The target is a DUF721 domain-containing protein from Chitinophagaceae: MNSEMNMGEAMQAFLNKSKLKKGIQAQQLTEVWENMMGKTVARYTEKLQLVNHTLFISTHVAPLRHELMYQRETIMQRVNEILGADTVKEVVIR

The starting binder is a nanobody of 114 residues: QVQLQESGGGLVQAGGSLRLSCAASGSDSIILRMGWYRQAPGKQREFVAISRLLSTDYAGSVKGRFTISRDNAKNTVYLQMNSLEPEDTAVYYCNVFMTDGNYWGQGTQVTVSA

Structure prediction before any mutation:
Amino acid sequence: MNSEMNMGEAMQAFLNKSKLKKGIQAQQLTEVWENMMGKTVARYTEKLQLVNHTLFISTHVAPLRHELMYQRETIMQRVNEILGADTVKEVVIR
Amino acid sequence: QVQLQESGGGLVQAGGSLRLSCAASGSDSIILRMGWYRQAPGKQREFVAISRLLSTDYAGSVKGRFTISRDNAKNTVYLQMNSLEPEDTAVYYCNVFMTDGNYWGQGTQVTVSA
């Protein structure tokens, strides 16, 4: 009765929470990036993706890519300040 | 054509304050860095302050007295100069590094009298 509905509801809520958390994290990443870098840099960022604590950032604009490479440590620190400690452990610029 | 519009220089007594502005226009390129350099008579141009995408830095001689800030919506960098000393007397140059090139303003005179 309550415990069977609670178990089924709890499992479905867990699954929905996991999907919602991933969607929120992805949307948060995009918003964090634009807030950190401004609209123009965000516009020229081709790919922005967090996989297994590695933040992948790509751009076709070479001088932007080189400046981002210079600031990799700062990028990691700022993203972790906003999204939580140990969210990003490595930044890869392509 | 990239244009840099500098303003805010002038004559001020020691202990006073000035605020420099530099607005960049005329390019669709990404502004990667904006900053300030200065050149006193008989000296080489020296670094004052820089605003990168994520960080700022200052020459040791101005740290704590000068503050750089940036308005990305206006492509404008500011230098708030407090507690000015006669040794700060110089022509101050705006420098803007974009993805298509490195640009310098024509300079604005700052004179600090004793």

The site is mostly helical. The target offers nonpolar side chains at Met36, Met37, Val41, Val61, Pro63, Leu64, Leu68 and Ile75, alongside the more polar Thr40, Arg43, Tyr44, Glu67, Tyr70, Gln71, Thr74 and Arg78. The nanobody meets it with Ile30, Leu32 and Arg33 in CDR1, Arg52, Leu53 and Leu54 in CDR2, and Thr99 in CDR3. Numbering runs sequentially along each chain and follows no antibody scheme.

Every structure and binding outcome here comes from a prediction model, not from measurement. Each candidate carries substitutions in the nanobody and is compared with the incumbent, the leading design at that moment.

What does L54V do, when the binder's Leu54 lies against the target's Met36, Met37, Gln71, Thr74 and Ile75, with backbone hydrogen bonds to Gln71 and Arg78? Predicted affinity increases, and this candidate becomes the incumbent. Valine gives up Met36 and Ile75 but keeps the rest. Next door, Leu53 gains contact with Leu68 and a backbone hydrogen bond to Gln71, while Ile30 replaces Thr99 against Val61. The shorter side chain may let CDR2 settle more closely.

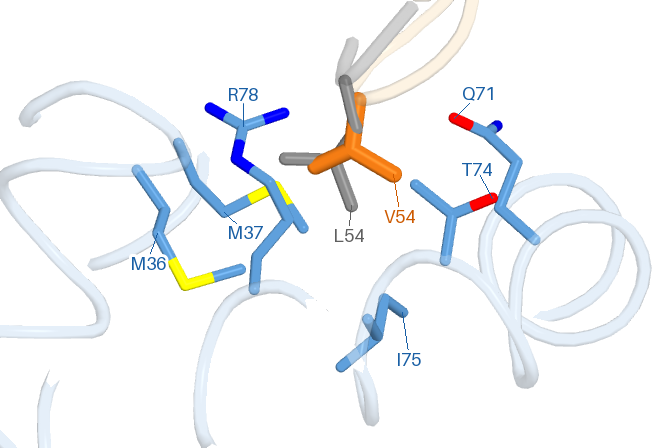
L54V near Met37, Gln71, Thr74 and Arg78, with the old side chain gray, the new one orange and target residues blue. Each close-up shows one of several predicted models, with close polar atoms joined by dashes; the text goes by what most predictions agree on, which may be fewer bonds.

How about V54W, which puts tryptophan where valine touches the target's Met37, Gln71 and Thr74? It scores far below the incumbent, and the model cannot place the binder reliably. There are no contacts to read, but the large indole probably does not fit where the backbone must approach Gln71 and Arg78.

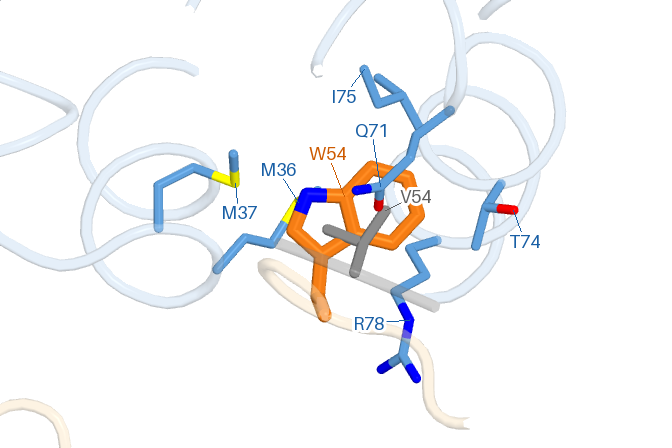
V54W with the target's Met37, Gln71, Thr74 and Arg78.

What happens with S29L + V54K, changing a CDR1 serine that grazes the target's Thr40 along with that same valine? The modelled interaction gets much weaker, and no dependable binding arrangement emerges. Lysine's charge could be costly beside Met37 and near the positive Arg78, though the leucine may share the blame.

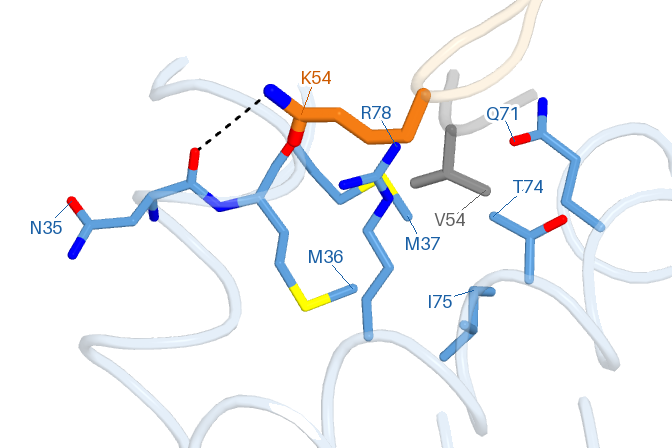
V54K with the target's Met36, Met37, Gln71 and Arg78.

Where does R52Y lead, given that the binder's Arg52 forms a salt bridge with the target's Glu67 and rests against Tyr70 and Gln71? Predicted affinity is about unchanged, so arginine stays. Tyrosine only brushes Glu67 and Gln71. Ser55 gains a hydrogen bond to Gln71 as Leu53 loses its own. The salt bridge appears dispensable, at least with this replacement.

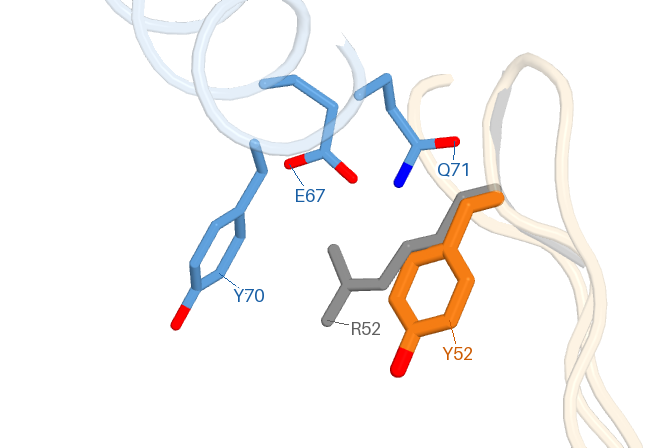
R52Y with the target's Glu67, Tyr70 and Gln71.

And R52H, which offers a smaller ring in place of the arginine bridging to Glu67? This one scores below the incumbent. Histidine hydrogen-bonds to Glu67 and touches Gln71, but the salt bridge and the Tyr70 contact are gone. Tyrosine lacks those too and holds level, so the contacts do not explain the difference.

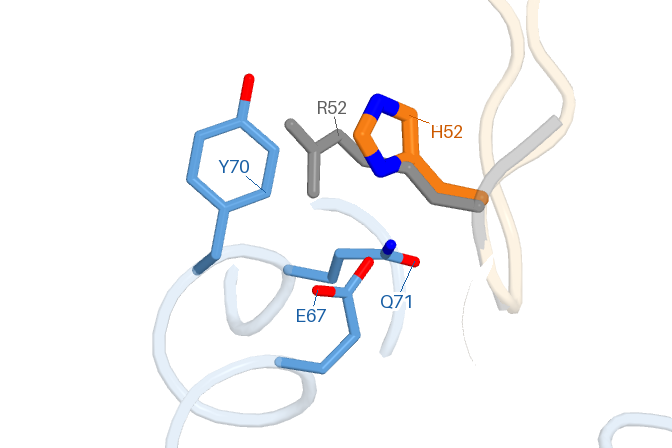
R52H with the target's Glu67, Tyr70 and Gln71.

What comes of D57E + T99V, where Asp57 in CDR2 has no lasting target contact and Thr99 touches the target's Pro63? The modelled interaction gets stronger, and both substitutions pass into the new incumbent. Glu57 hydrogen-bonds to Tyr70, and Val99 meets both Val61 and Pro63, although Leu53 loses touch with Glu67. Glutamate adds reach, while swapping threonine's hydroxyl for a methyl suits a nonpolar patch. Either or both could account for the gain.

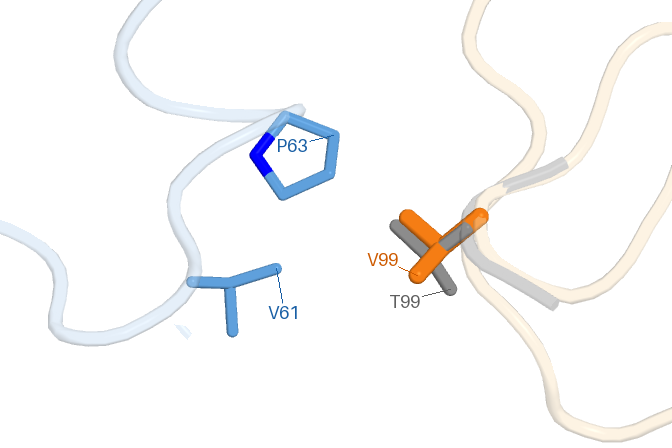
T99V with the target's Val61 and Pro63.

How does L53F + V99W fare, with Leu53 sitting against the target's Met37 and Leu68, and Val99 against Val61 and Pro63? Predicted affinity decreases sharply. Phe53 adds contacts with Val41, Leu64, Glu67 and Gln71, and Trp99 adds Tyr44. However, backbone hydrogen bonds from Val54 to Arg78 and Ser55 to Gln71 disappear, as does Ile30's contact with Val61. The rings may touch more surface while pushing their neighbors out of position.

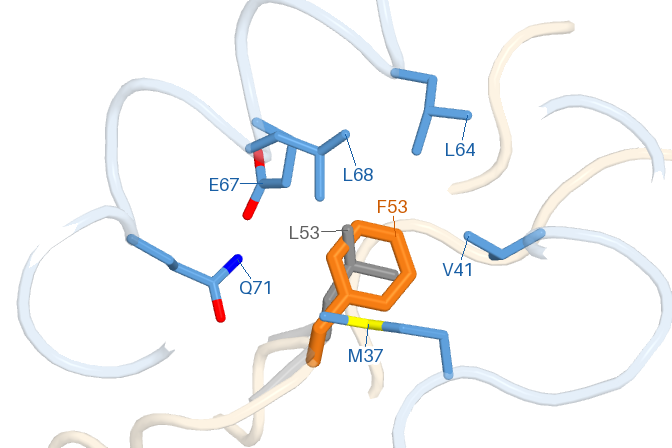
L53F with the target's Met37, Val41, Leu64 and Leu68.

What of L53R + V99Y, at those same positions facing Met37 and Leu68, and Val61 and Pro63? The candidate scores far below the incumbent, with the binder's placement left uncertain. Burying arginine among nonpolar target residues is a plausible cause, but tyrosine's bulk at 99 cannot be ruled out.

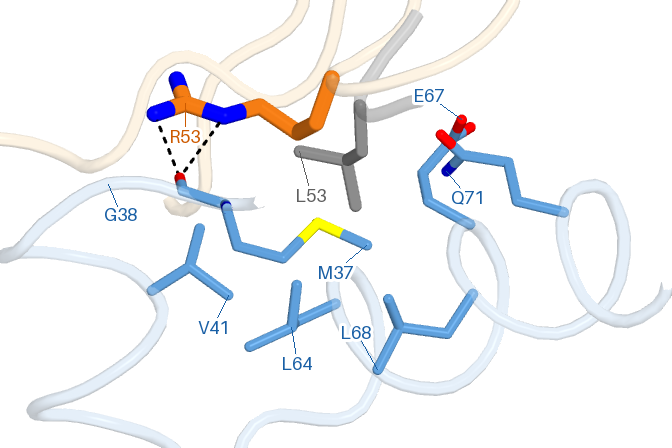
L53R with the target's Met37, Leu64, Glu67 and Leu68.

What if V54H sets histidine in valine's place beside the target's Met37, Gln71 and Thr74? Predicted affinity decreases steeply, and the model finds no convincing complex. Histidine is much smaller than tryptophan, yet it is still a rigid ring, and a polar one. This position seems to prefer a compact aliphatic side chain.

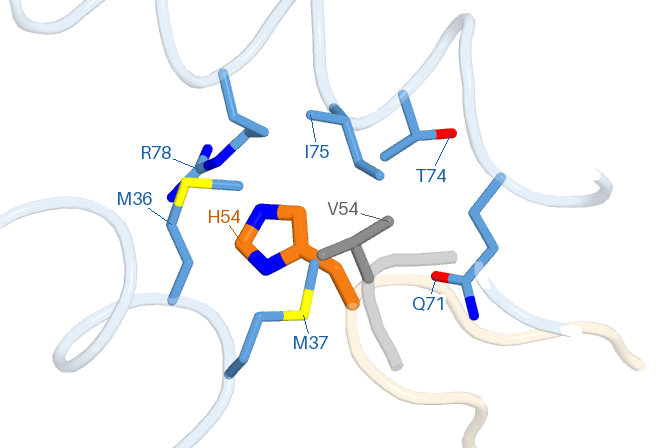
V54H with the target's Met37, Gln71, Thr74 and Arg78.

What does M98A change, given that Met98 in CDR3 makes no consistent contact with the target? The candidate scores about level with the incumbent and is not kept. Alanine makes no steady contact either, suggesting that this side chain contributes little. Ser55's backbone hydrogen bond to Gln71 drops out with no evident cost.

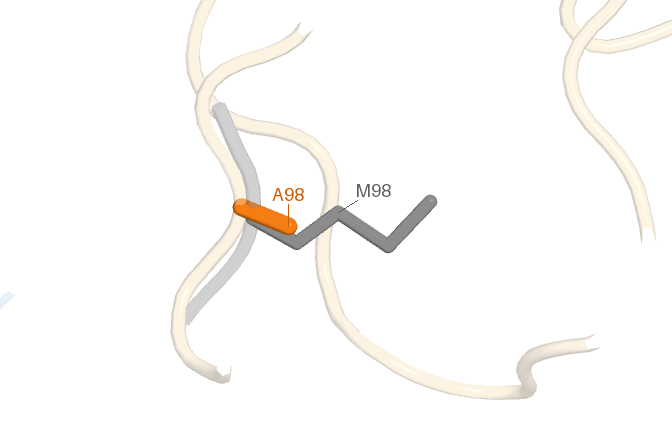
M98A, with no target residue near enough to be drawn.

Where does R33K + S55T land, when Arg33 forms a salt bridge with the target's Glu67, and Ser55 touches Thr74 and hydrogen-bonds to Gln71 through its backbone? It scores above the incumbent and takes its place. Lys33 only skims Glu67, whereas Thr55 keeps serine's interactions and also nestles against Gln71. The added methyl may improve the fit, though the two substitutions are not tested separately. The salt bridge from position 33 is evidently not required in this design.

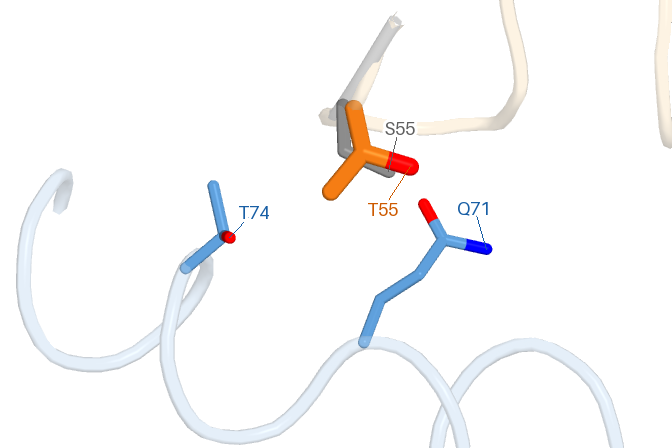
S55T with the target's Gln71 and Thr74.

What follows from T55G, removing the side chain that now rests against the target's Gln71 and Thr74? The modelled interaction gets far weaker. Glycine keeps the backbone hydrogen bond to Gln71 but neither side-chain contact, and Leu53 loses its hydrogen bond to Gln71. Nearby, Leu53 replaces Leu32 against Glu67, and Val54 shifts from Met36 to Ile75. Lost packing and a more flexible loop probably both contribute.

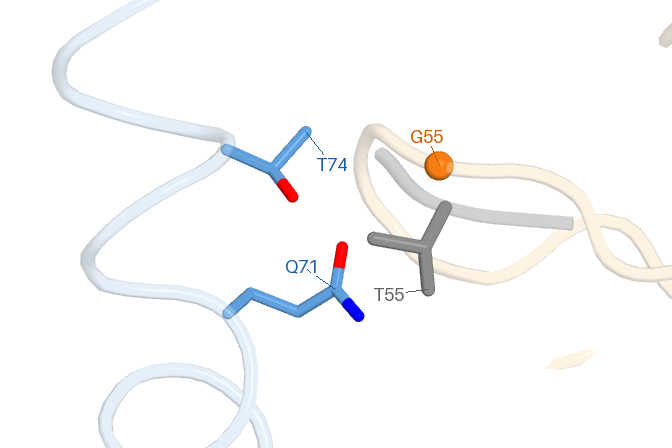
T55G with the target's Gln71 and Thr74.

How does L53H compare, replacing the leucine that contacts the target's Met37 and Leu68 and whose backbone binds Gln71? Predicted affinity decreases. Histidine keeps Met37 and adds a hydrogen bond to Gln71, but loses Leu68. Leu32 also leaves Leu64, Val54 leaves Met37, and Thr55 loses its backbone hydrogen bond. The new polar interaction apparently cannot repay the disturbed nonpolar packing.

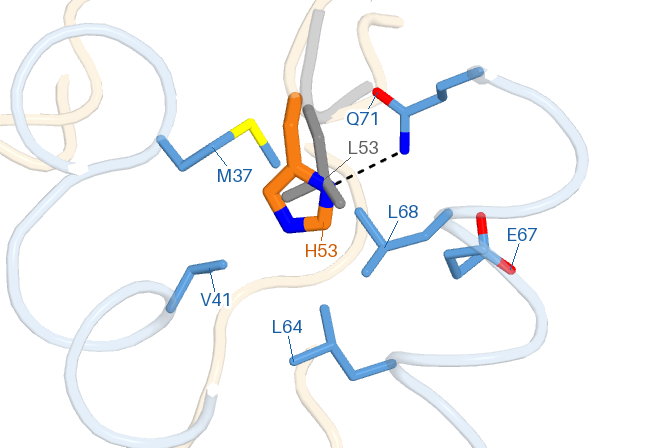
L53H with the target's Met37, Leu68 and Gln71.

What about D28S + V54N, where Asp28 in CDR1 lightly touches the target's Thr40 and Arg43, and Val54 now meets Met36, Met37, Gln71 and Thr74? The pair scores well below the incumbent and yields no trustworthy arrangement. Asparagine is small but polar, so a poor match to the methionines would fit the aliphatic preference at 54. Losing a negative charge near Arg43 may matter too.

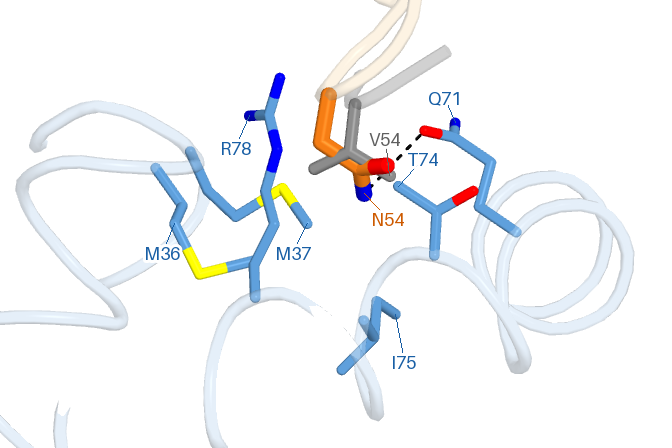
V54N with the target's Met36, Met37, Gln71 and Thr74.

What results from I30A + L53N, with Ile30 spanning the target's Thr40, Tyr44, Val61 and Leu64, and Leu53 against Met37 and Leu68? There is a large decrease in predicted affinity. Ala30 keeps Thr40 and Tyr44 and picks up Val41, but loses Val61 and Leu64. Asn53, like histidine, trades Leu68 for a hydrogen bond to Gln71. Val99 leaves Pro63, and Thr55 loses its backbone hydrogen bond. A new Lys33 salt bridge to Glu67 and an Asp28 backbone hydrogen bond to Arg43 seem insufficient to offset the lost nonpolar contact.

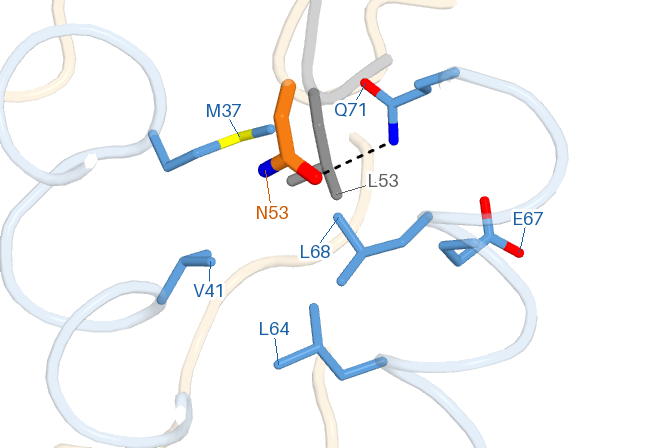
L53N with the target's Met37, Leu68 and Gln71.

How does L53F + E57L turn out, changing the leucine beside Met37 and Leu68 and a glutamate that now only brushes the target's Tyr70? The modelled interaction gets weaker. Phe53 again spreads to Val41, Leu64, Glu67 and Gln71, while Leu57 finds no steady partner. The neighbors lose the same contacts as with His53, hinting that a ring at 53 crowds the interface, although phenylalanine is never tested alone.

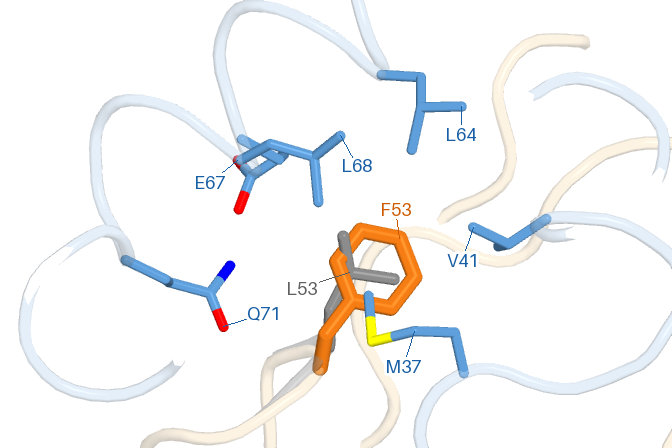
L53F with the target's Met37, Val41, Leu64 and Leu68.

What does R52S + L53I bring, when Arg52 engages the target's Glu67, Tyr70 and Gln71, and Leu53 engages Met37 and Leu68? It scores far below the incumbent, and the model settles on no reliable complex. Serine lacks arginine's reach, while isoleucine branches closer to the backbone than leucine and may fit differently. Their effects cannot be separated.

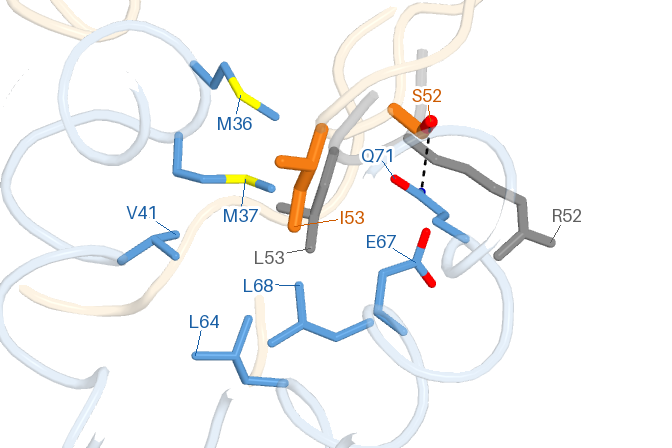
L53I and R52S with the target's Met37, Glu67, Leu68 and Gln71.

What happens under D28I + L32F, with Asp28 just reaching the target's Thr40 and Arg43, and Leu32 lying against Pro63, Leu64 and Glu67? Predicted affinity decreases markedly. Ile28 has no stable contact, and Phe32 keeps leucine's partners. Yet Ile30 loses Leu64, and Val99 loses both Val61 and Pro63. The larger ring may wedge its neighbors away, though removing the aspartate could also contribute.

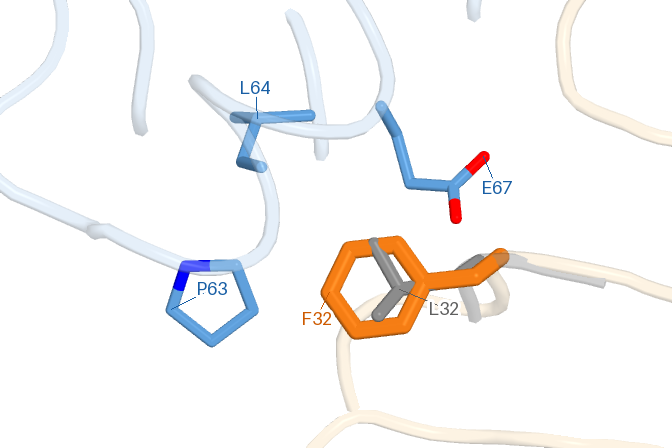
L32F with the target's Pro63, Leu64 and Glu67.

And how does I30Y + R52I do, replacing the isoleucine among the target's Thr40, Tyr44, Val61 and Leu64 and the arginine paired with Glu67? The modelled interaction gets much weaker, leaving the binder without a credible placement. Tyrosine may be too large at 30, and isoleucine offers Glu67 no polar partner, but neither can be singled out.

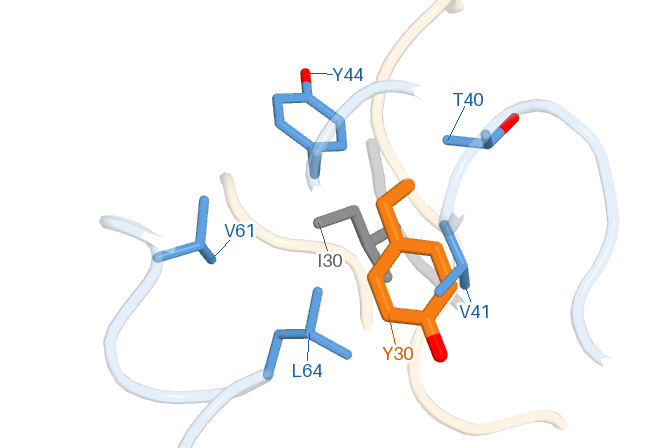
I30Y with the target's Thr40, Tyr44, Val61 and Leu64.

The best design overall carries R33K + L54V + S55T + D57E + T99V. It scores far above the starting nanobody, and its interface is predicted with confidence. Its sequence is: QVQLQESGGGLVQAGGSLRLSCAASGSDSIILKMGWYRQAPGKQREFVAISRLVTTEYAGSVKGRFTISRDNAKNTVYLQMNSLEPEDTAVYYCNVFMVDGNYWGQGTQVTVSA

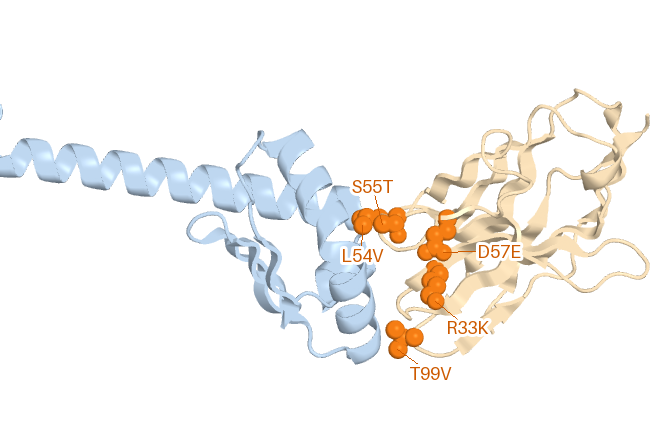
The whole final complex, with the target pale blue, the binder pale orange and side chains that differ from the start as orange spheres.

So what does this target want from a binder? The predictions favor a close-fitting CDR2 whose backbone at positions 53 to 55 hydrogen-bonds to the target's Gln71, with 54 also reaching Arg78. They favor leucine at 53 against Met37 and Leu68, compact valine at 54 beside the methionines, and a small side chain such as threonine at 55 against Gln71 and Thr74. At 52, arginine serves near Glu67, and tyrosine does about as well.

Across the rest of the site, the predictions favor modest aliphatic side chains, with the binder's Ile30, Leu32 and Val99 covering the target's Tyr44, Val61, Pro63 and Leu64. That evidence, like the support for Lys33 and Glu57, comes only from paired substitutions.

The clearest things to avoid are tryptophan or histidine at 54, glycine at 55, and histidine at 52 or 53. Paired substitutions also caution against aromatic rings at 30, 32, 53 and 99, and against polar or charged side chains at 53 and 54. In these models, an added contact is seldom worth having if neighboring residues lose theirs.